HypA from Bacteroidota is a hydrogenase maturation factor, one of a family of proteins that help deliver nickel to hydrogenases.

Target sequence: MHELSIALGIVKIAEDETAKAKATSVTKIELEIGVLSGIELDSLNFIWESAIKDTVLEFAEKEIVVIKGKGKCVDCDTEFEMENLFDPCPYCQSYFKAILQGKELRVKALEVI

The site lay along its N-terminal helix, flanked by part of a second helix and an exposed strand. The binder was a nanobody, numbered here sequentially along its chain.

Starting sequence: EVQLLESGGGEVQPGGSLRLSCAASGFAVSDYIMSWYRQAPGKQREWVSTISWSGLTDYAESVKGRFTISRDNAKNTLYLQMSSLRAEDTAVYYCAKVDIVSPGLELGFRDYWGQGTLVTVKP

Predicted complex (target, then binder):
Amino acid sequence: MHELSIALGIVKIAEDETAKAKATSVTKIELEIGVLSGIELDSLNFIWESAIKDTVLEFAEKEIVVIKGKGKCVDCDTEFEMENLFDPCPYCQSYFKAILQGKELRVKALEVI
Amino acid sequence: EVQLLESGGGEVQPGGSLRLSCAASGFAVSDYIMSWYRQAPGKQREWVSTISWSGLTDYAESVKGRFTISRDNAKNTLYLQMSSLRAEDTAVYYCAKVDIVSPGLELGFRDYWGQGTLVTVKP
């Protein structure tokens, strides 16, 4: 999925939530984005200002919390930190693992007025 | 019911131009993210271009400067103007409506696809 679509999806969530709260704008938005999500943060930040213009987010403070990748080896049952989706287990070099976290893409919090 | 009907594909010489159309029904194109994708024989479907509900556009690097996405809201139709066509642009081109899905504020997407229209750039 391209970063413009991601930014527009975040705008949609913010507009829907602001309407549910019967508010008019967002003062702060907090995002959780996992290191294994495949999202280029520099690209997202580049197009962000264009995507939020004339929306409830136009003047919002943006905070991105980056979530570390974590896997569990299927072969030795060890949990380990991952920086890339294809990182092998550091203890037994297996590529067979379960992803425990790091694929997040969500709105953690909105502050509205 | 969402329906997308692509047309305008055909054979063209290198350097030529084509305009693809995608007639939409069941929704207003102006309210959604609309995209073009393409799939060459034996390859994965790849993103070509996107237009937002507010008219923001973006393009894959391989087509930037040669392709233009646009829409006509009165006709509820999405367009892809293609120019300076090359052999590597040969593909089935698909129109897509991109729905935002946000269970528990987790951002996700669901795409609705047309049938595709074939563009062949002859050697």

All structures and changes in binding described here were computed, not measured. Each variant was made from the best design so far, called the template. At the outset, the nanobody's CDR2 loop lay against target Leu4 and Leu8, while CDR3 covered Ile6, Gly9 and Ile13 and paired with the strand at Leu105 and Val107.

When serine 52 to isoleucine and leucine 56 to glutamine were introduced, predicted binding was greatly weakened. Binder Ser52 had rested on target Leu8, and Leu56 on target Leu4 and Ser50. The variant could not be placed reliably, so crowding at 52 and lost hydrophobic contact at 56 were only possible explanations.

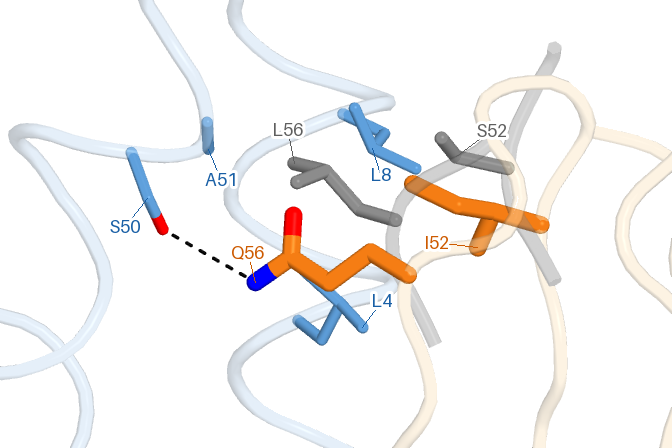
Serine 52 to isoleucine and leucine 56 to glutamine, with old side chains in gray, new ones in orange, and target Leu4, Leu8, Ser50 and Ala51 in blue. Throughout, dashed lines are the polar contacts of just the one model drawn; a bond that most other predictions lack is treated as absent in the text.

Threonine 57 to asparagine with glycine 108 to histidine amounted to a predicted improvement. Position 57 only grazed target Leu4 before and after, and 108 made no lasting contact. Elsewhere, binder Leu56 gained contact with target Ala51, and binder Leu105 with target Ile13, suggesting that the loops had settled differently. Both substitutions entered the template, their separate contributions unknown.

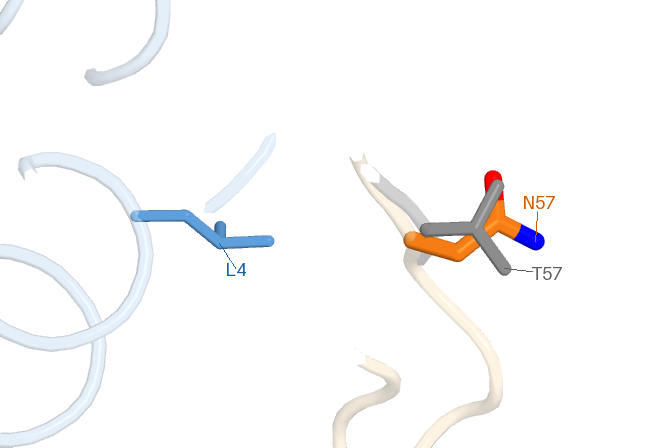
Threonine 57 to asparagine, beside target Leu4.

The computed outcome of serine 52 to tyrosine was a large loss. The ring kept contact with target Leu8, reached Leu4 and hydrogen-bonded to Ser5. However, binder Ile33 lost target Leu8, and binder Leu56 lost target Leu4 and Ser50. The tyrosine apparently made its contacts by displacing its neighbours.

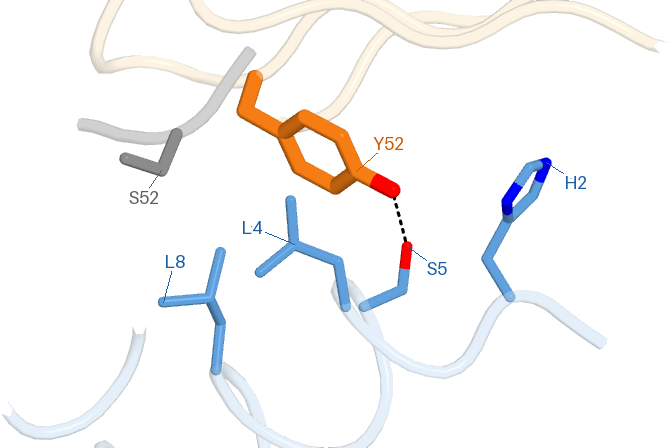
Serine 52 to tyrosine, among target His2, Leu4, Ser5 and Leu8.

Introducing valine 29 to isoleucine and aspartate 111 to valine raised predicted binding. Neither position, in CDR1 and CDR3 respectively, engaged the target steadily before or after, and binder Leu105 lost its contact with target Ile13. The contacts did not explain the gain. Both substitutions were carried forward.

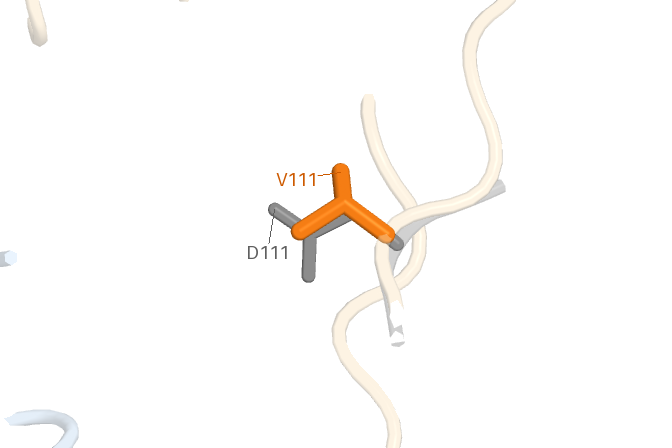
Aspartate 111 to valine, with no target residue near enough to draw.

On this template, the serine 52 to tyrosine variant was predicted to bind far worse. Where serine had touched only target Leu8, tyrosine added Leu4 and Ser5, with hydrogen bonding that now included the Ser5 backbone. Binder Ile33 and Leu56 lost the same contacts as before, and the added bonding evidently did not compensate.

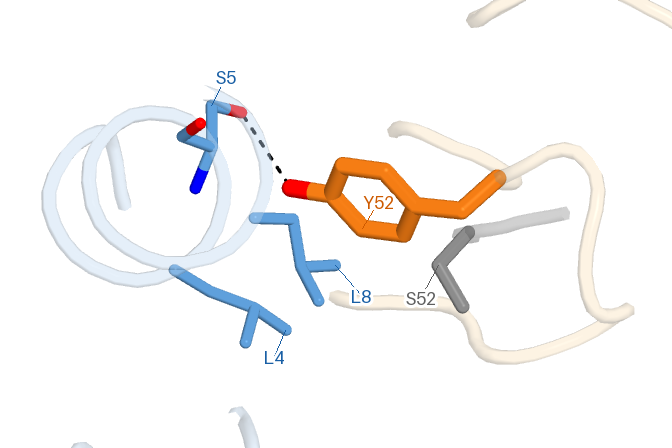
Serine 52 to tyrosine, with target Leu4, Ser5 and Leu8.

With threonine 50 to isoleucine and phenylalanine 109 to leucine, the nanobody was expected to bind less tightly. Position 50 in CDR2 shifted its contact from target Leu4 to Ser5. In CDR3, Leu109 retained target Met1 and Ser5 but missed Ile6, which the larger ring had reached. Either lost hydrophobic contact could have been responsible.

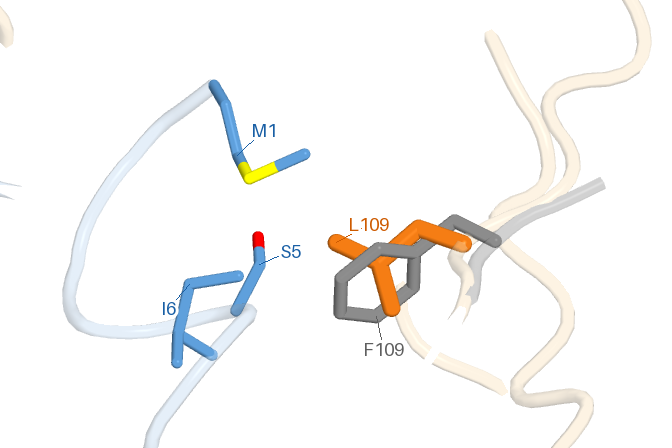
Phenylalanine 109 to leucine, with target Met1, Ser5 and Ile6.

When serine 52 to arginine and leucine 107 to aspartate were introduced, modelled binding fell sharply, and no dependable complex emerged. Binder Leu107 had nestled among target Ile6, Gly9, Ile13 and Leu105, its backbone hydrogen-bonded to that of Leu105. A carboxylate would probably be costly to bury there, while arginine may have crowded the space beside target Leu8.

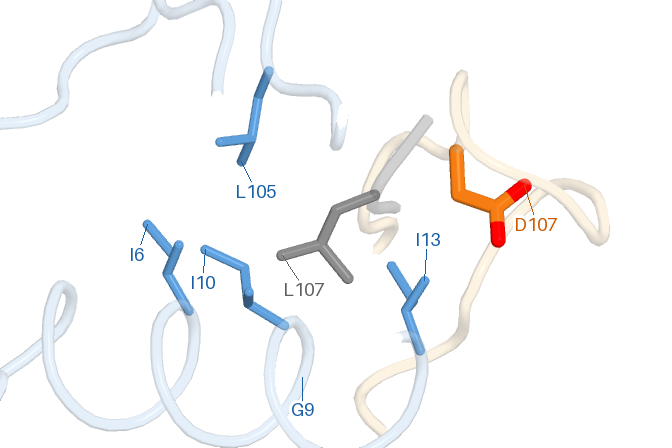
Leucine 107 to aspartate, with target Ile6, Gly9, Ile10, Ile13 and Leu105.

Threonine 50 to aspartate was a predicted setback. The residue exchanged its packing against target Leu4 for a hydrogen bond to Ser5, and binder Leu56 also lost Leu4. A polar bond seemed a poor replacement for covering this hydrophobic side chain.

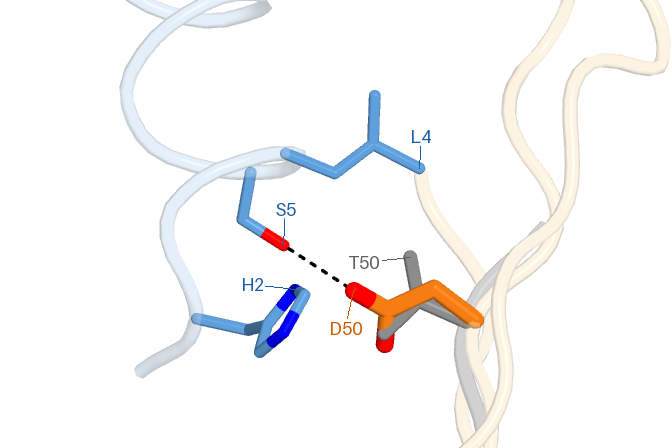
Threonine 50 to aspartate, with target His2, Leu4 and Ser5.

The outcome of alanine 28 to threonine was essentially no change in predicted binding. Neither residue at this CDR1 position made persistent contact with the target, and the template kept its alanine.

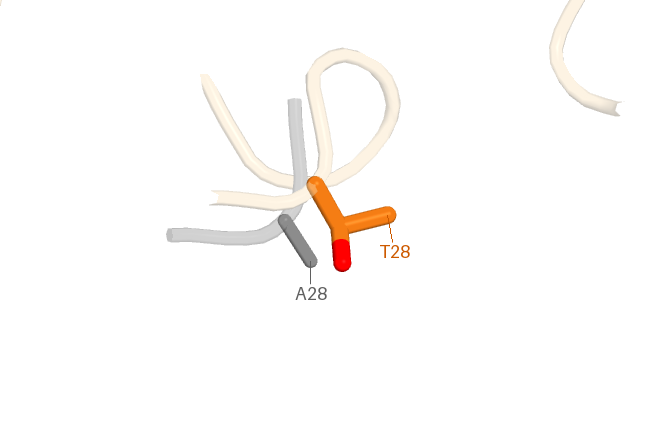
Alanine 28 to threonine, with no target residue within drawing range.

Introducing leucine 107 to tyrosine greatly lowered predicted binding and left the nanobody without a credible placement. Leucine had fitted over target Gly9, between Ile6, Ile13 and Leu105. That nonpolar hollow probably could not accommodate a longer, rigid ring tipped with a hydroxyl.

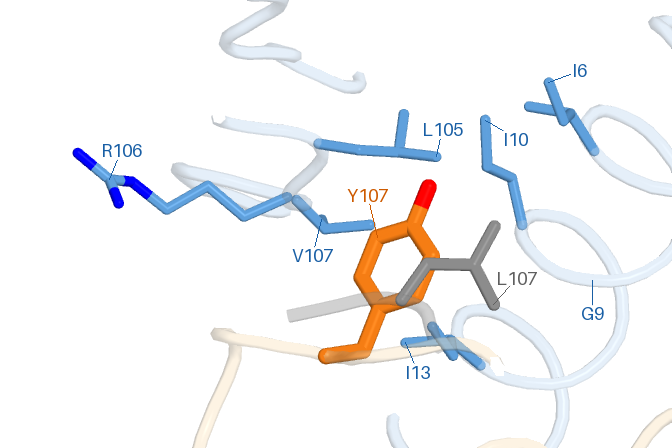
Leucine 107 to tyrosine, with target residues including Ile6, Gly9, Ile13 and Leu105.

The variant combining serine 52 to threonine with phenylalanine 109 to leucine was computed to bind far worse. Binder Thr52 touched target Leu4 as well as Leu8, while Leu109 kept target Ile6 but lost Met1 and Ser5. Leucine again covered only part of the phenylalanine's patch, although extra bulk at 52 may also have contributed.

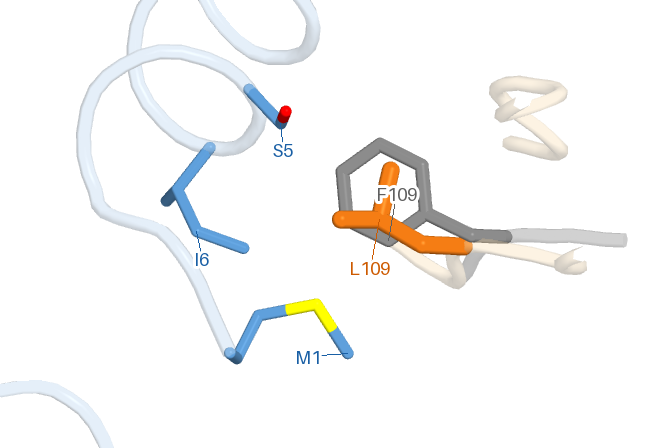
Phenylalanine 109 to leucine, beside target Met1, Ser5 and Ile6.

With arginine 110 to aspartate, the nanobody was expected to bind more tightly. Neither side chain at this CDR3 position held a steady contact with the target, so direct interactions did not account for the result. A change in loop conformation or longer-range electrostatics was possible. The substitution joined the template.

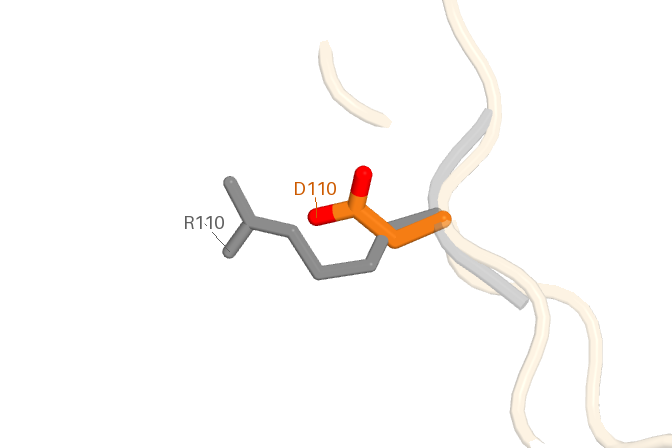
Arginine 110 to aspartate, with no target residue close enough to show.

When isoleucine 100 to serine and leucine 105 to tyrosine were introduced into CDR3, predicted binding was much weakened. Binder Ile100 had lain against target Gly9 and Lys12, which serine scarcely reached. Tyr105 preserved the leucine's contacts with target Glu17 and Val107, adding Ile13 and a hydrogen bond to Glu17. Binder Glu106 also gained a hydrogen bond to the backbone of target Leu105. Lost packing at 100 plausibly outweighed these additions, but neither substitution was tested alone.

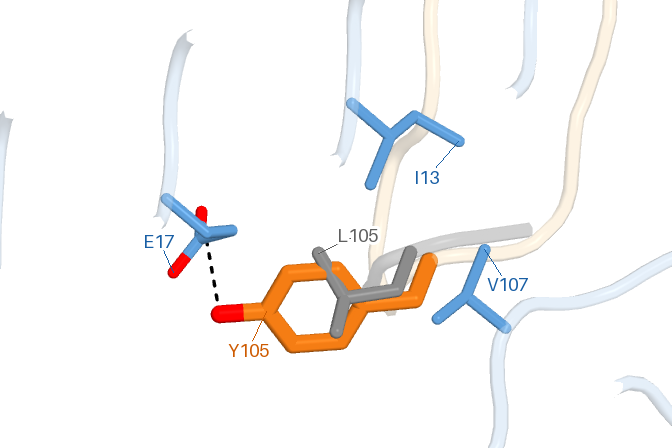
Leucine 105 to tyrosine, with target Ile13, Glu17 and Val107.

Glutamate 106 to threonine with leucine 107 to asparagine was a severe predicted setback, yielding no trustworthy bound arrangement. Binder Glu106 had formed a salt bridge with target Arg106, which threonine could not reproduce. Asparagine offered a polar amide to the hollow over target Gly9. Either change could have undermined the pairing of CDR3 with the strand.

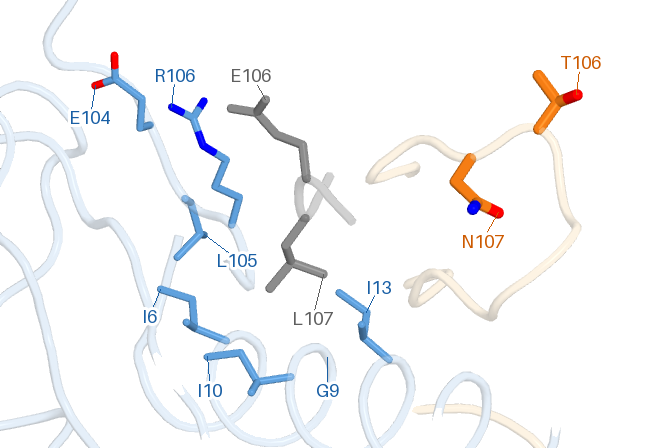
Glutamate 106 to threonine and leucine 107 to asparagine, overlaid on the template's pose, with target residues including Ile6, Ile13, Leu105 and Arg106.

The modelled outcome of glutamate 106 to arginine was a loss of binding. The new side chain still lay against target Arg106, but the salt bridge gave way to neighbouring positive charges. This probably cost more than was recovered by a new contact between binder Val98 and target Met1.

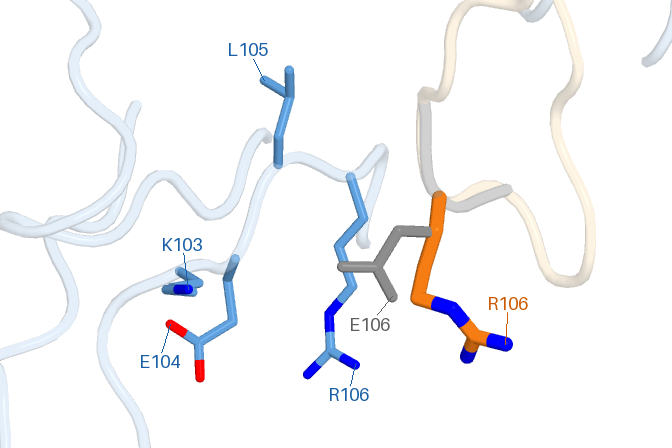
Glutamate 106 to arginine, with target Lys103, Glu104, Leu105 and Arg106.

Introducing serine 102 to aspartate lowered predicted binding steeply. This CDR3 residue still touched target Ile13, but now brought a negative charge near target Asp16. Repulsion was the likely cause, and contact gained between binder Val98 and target Met1 did not offset the loss.

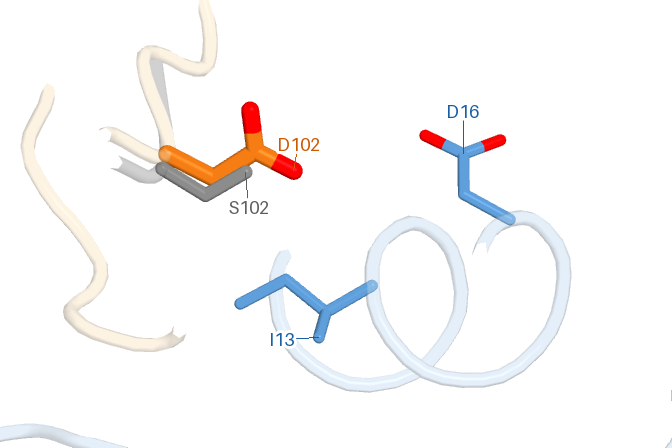
Serine 102 to aspartate, with target Ile13 and Asp16.

The best design carried valine 29 to isoleucine, threonine 57 to asparagine, glycine 108 to histidine, arginine 110 to aspartate and aspartate 111 to valine. It was predicted to bind far better than the starting nanobody, with a confidently modelled interface.

Final sequence: EVQLLESGGGEVQPGGSLRLSCAASGFAISDYIMSWYRQAPGKQREWVSTISWSGLNDYAESVKGRFTISRDNAKNTLYLQMSSLRAEDTAVYYCAKVDIVSPGLELHFDVYWGQGTLVTVKP

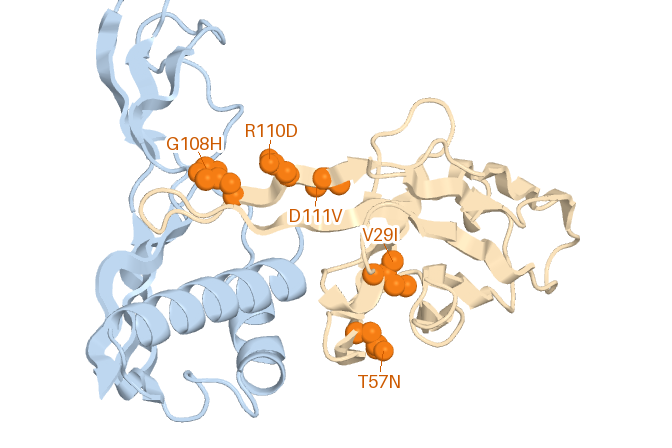
The final complex, with the target in pale blue, the binder in pale orange and side chains that differ from the start as orange spheres.

The predictions favoured a binder that covered the target's N-terminal helix with closely fitting nonpolar side chains and paired with its strand through the backbones of binder residues 105 and 107. In CDR3, the clearest preferences were leucine at 107 over target Gly9, glutamate at 106 opposite target Arg106, and neutral serine at 102 near target Asp16. Paired substitutions gave weaker support to isoleucine at 100 and phenylalanine at 109. In CDR2, a small serine at 52 appeared to leave room for binder Thr50 and Leu56 to cover target Leu4, and for Ile33 of CDR1 to reach target Leu8.

The predictions disfavoured bulk at 52, polar or oversized residues at 107, like charges facing target Asp16 or Arg106, and hydrogen bonds gained at the expense of hydrophobic packing. The predicted gains came from preserving the central contacts and changing loop positions that had little or no contact with the target.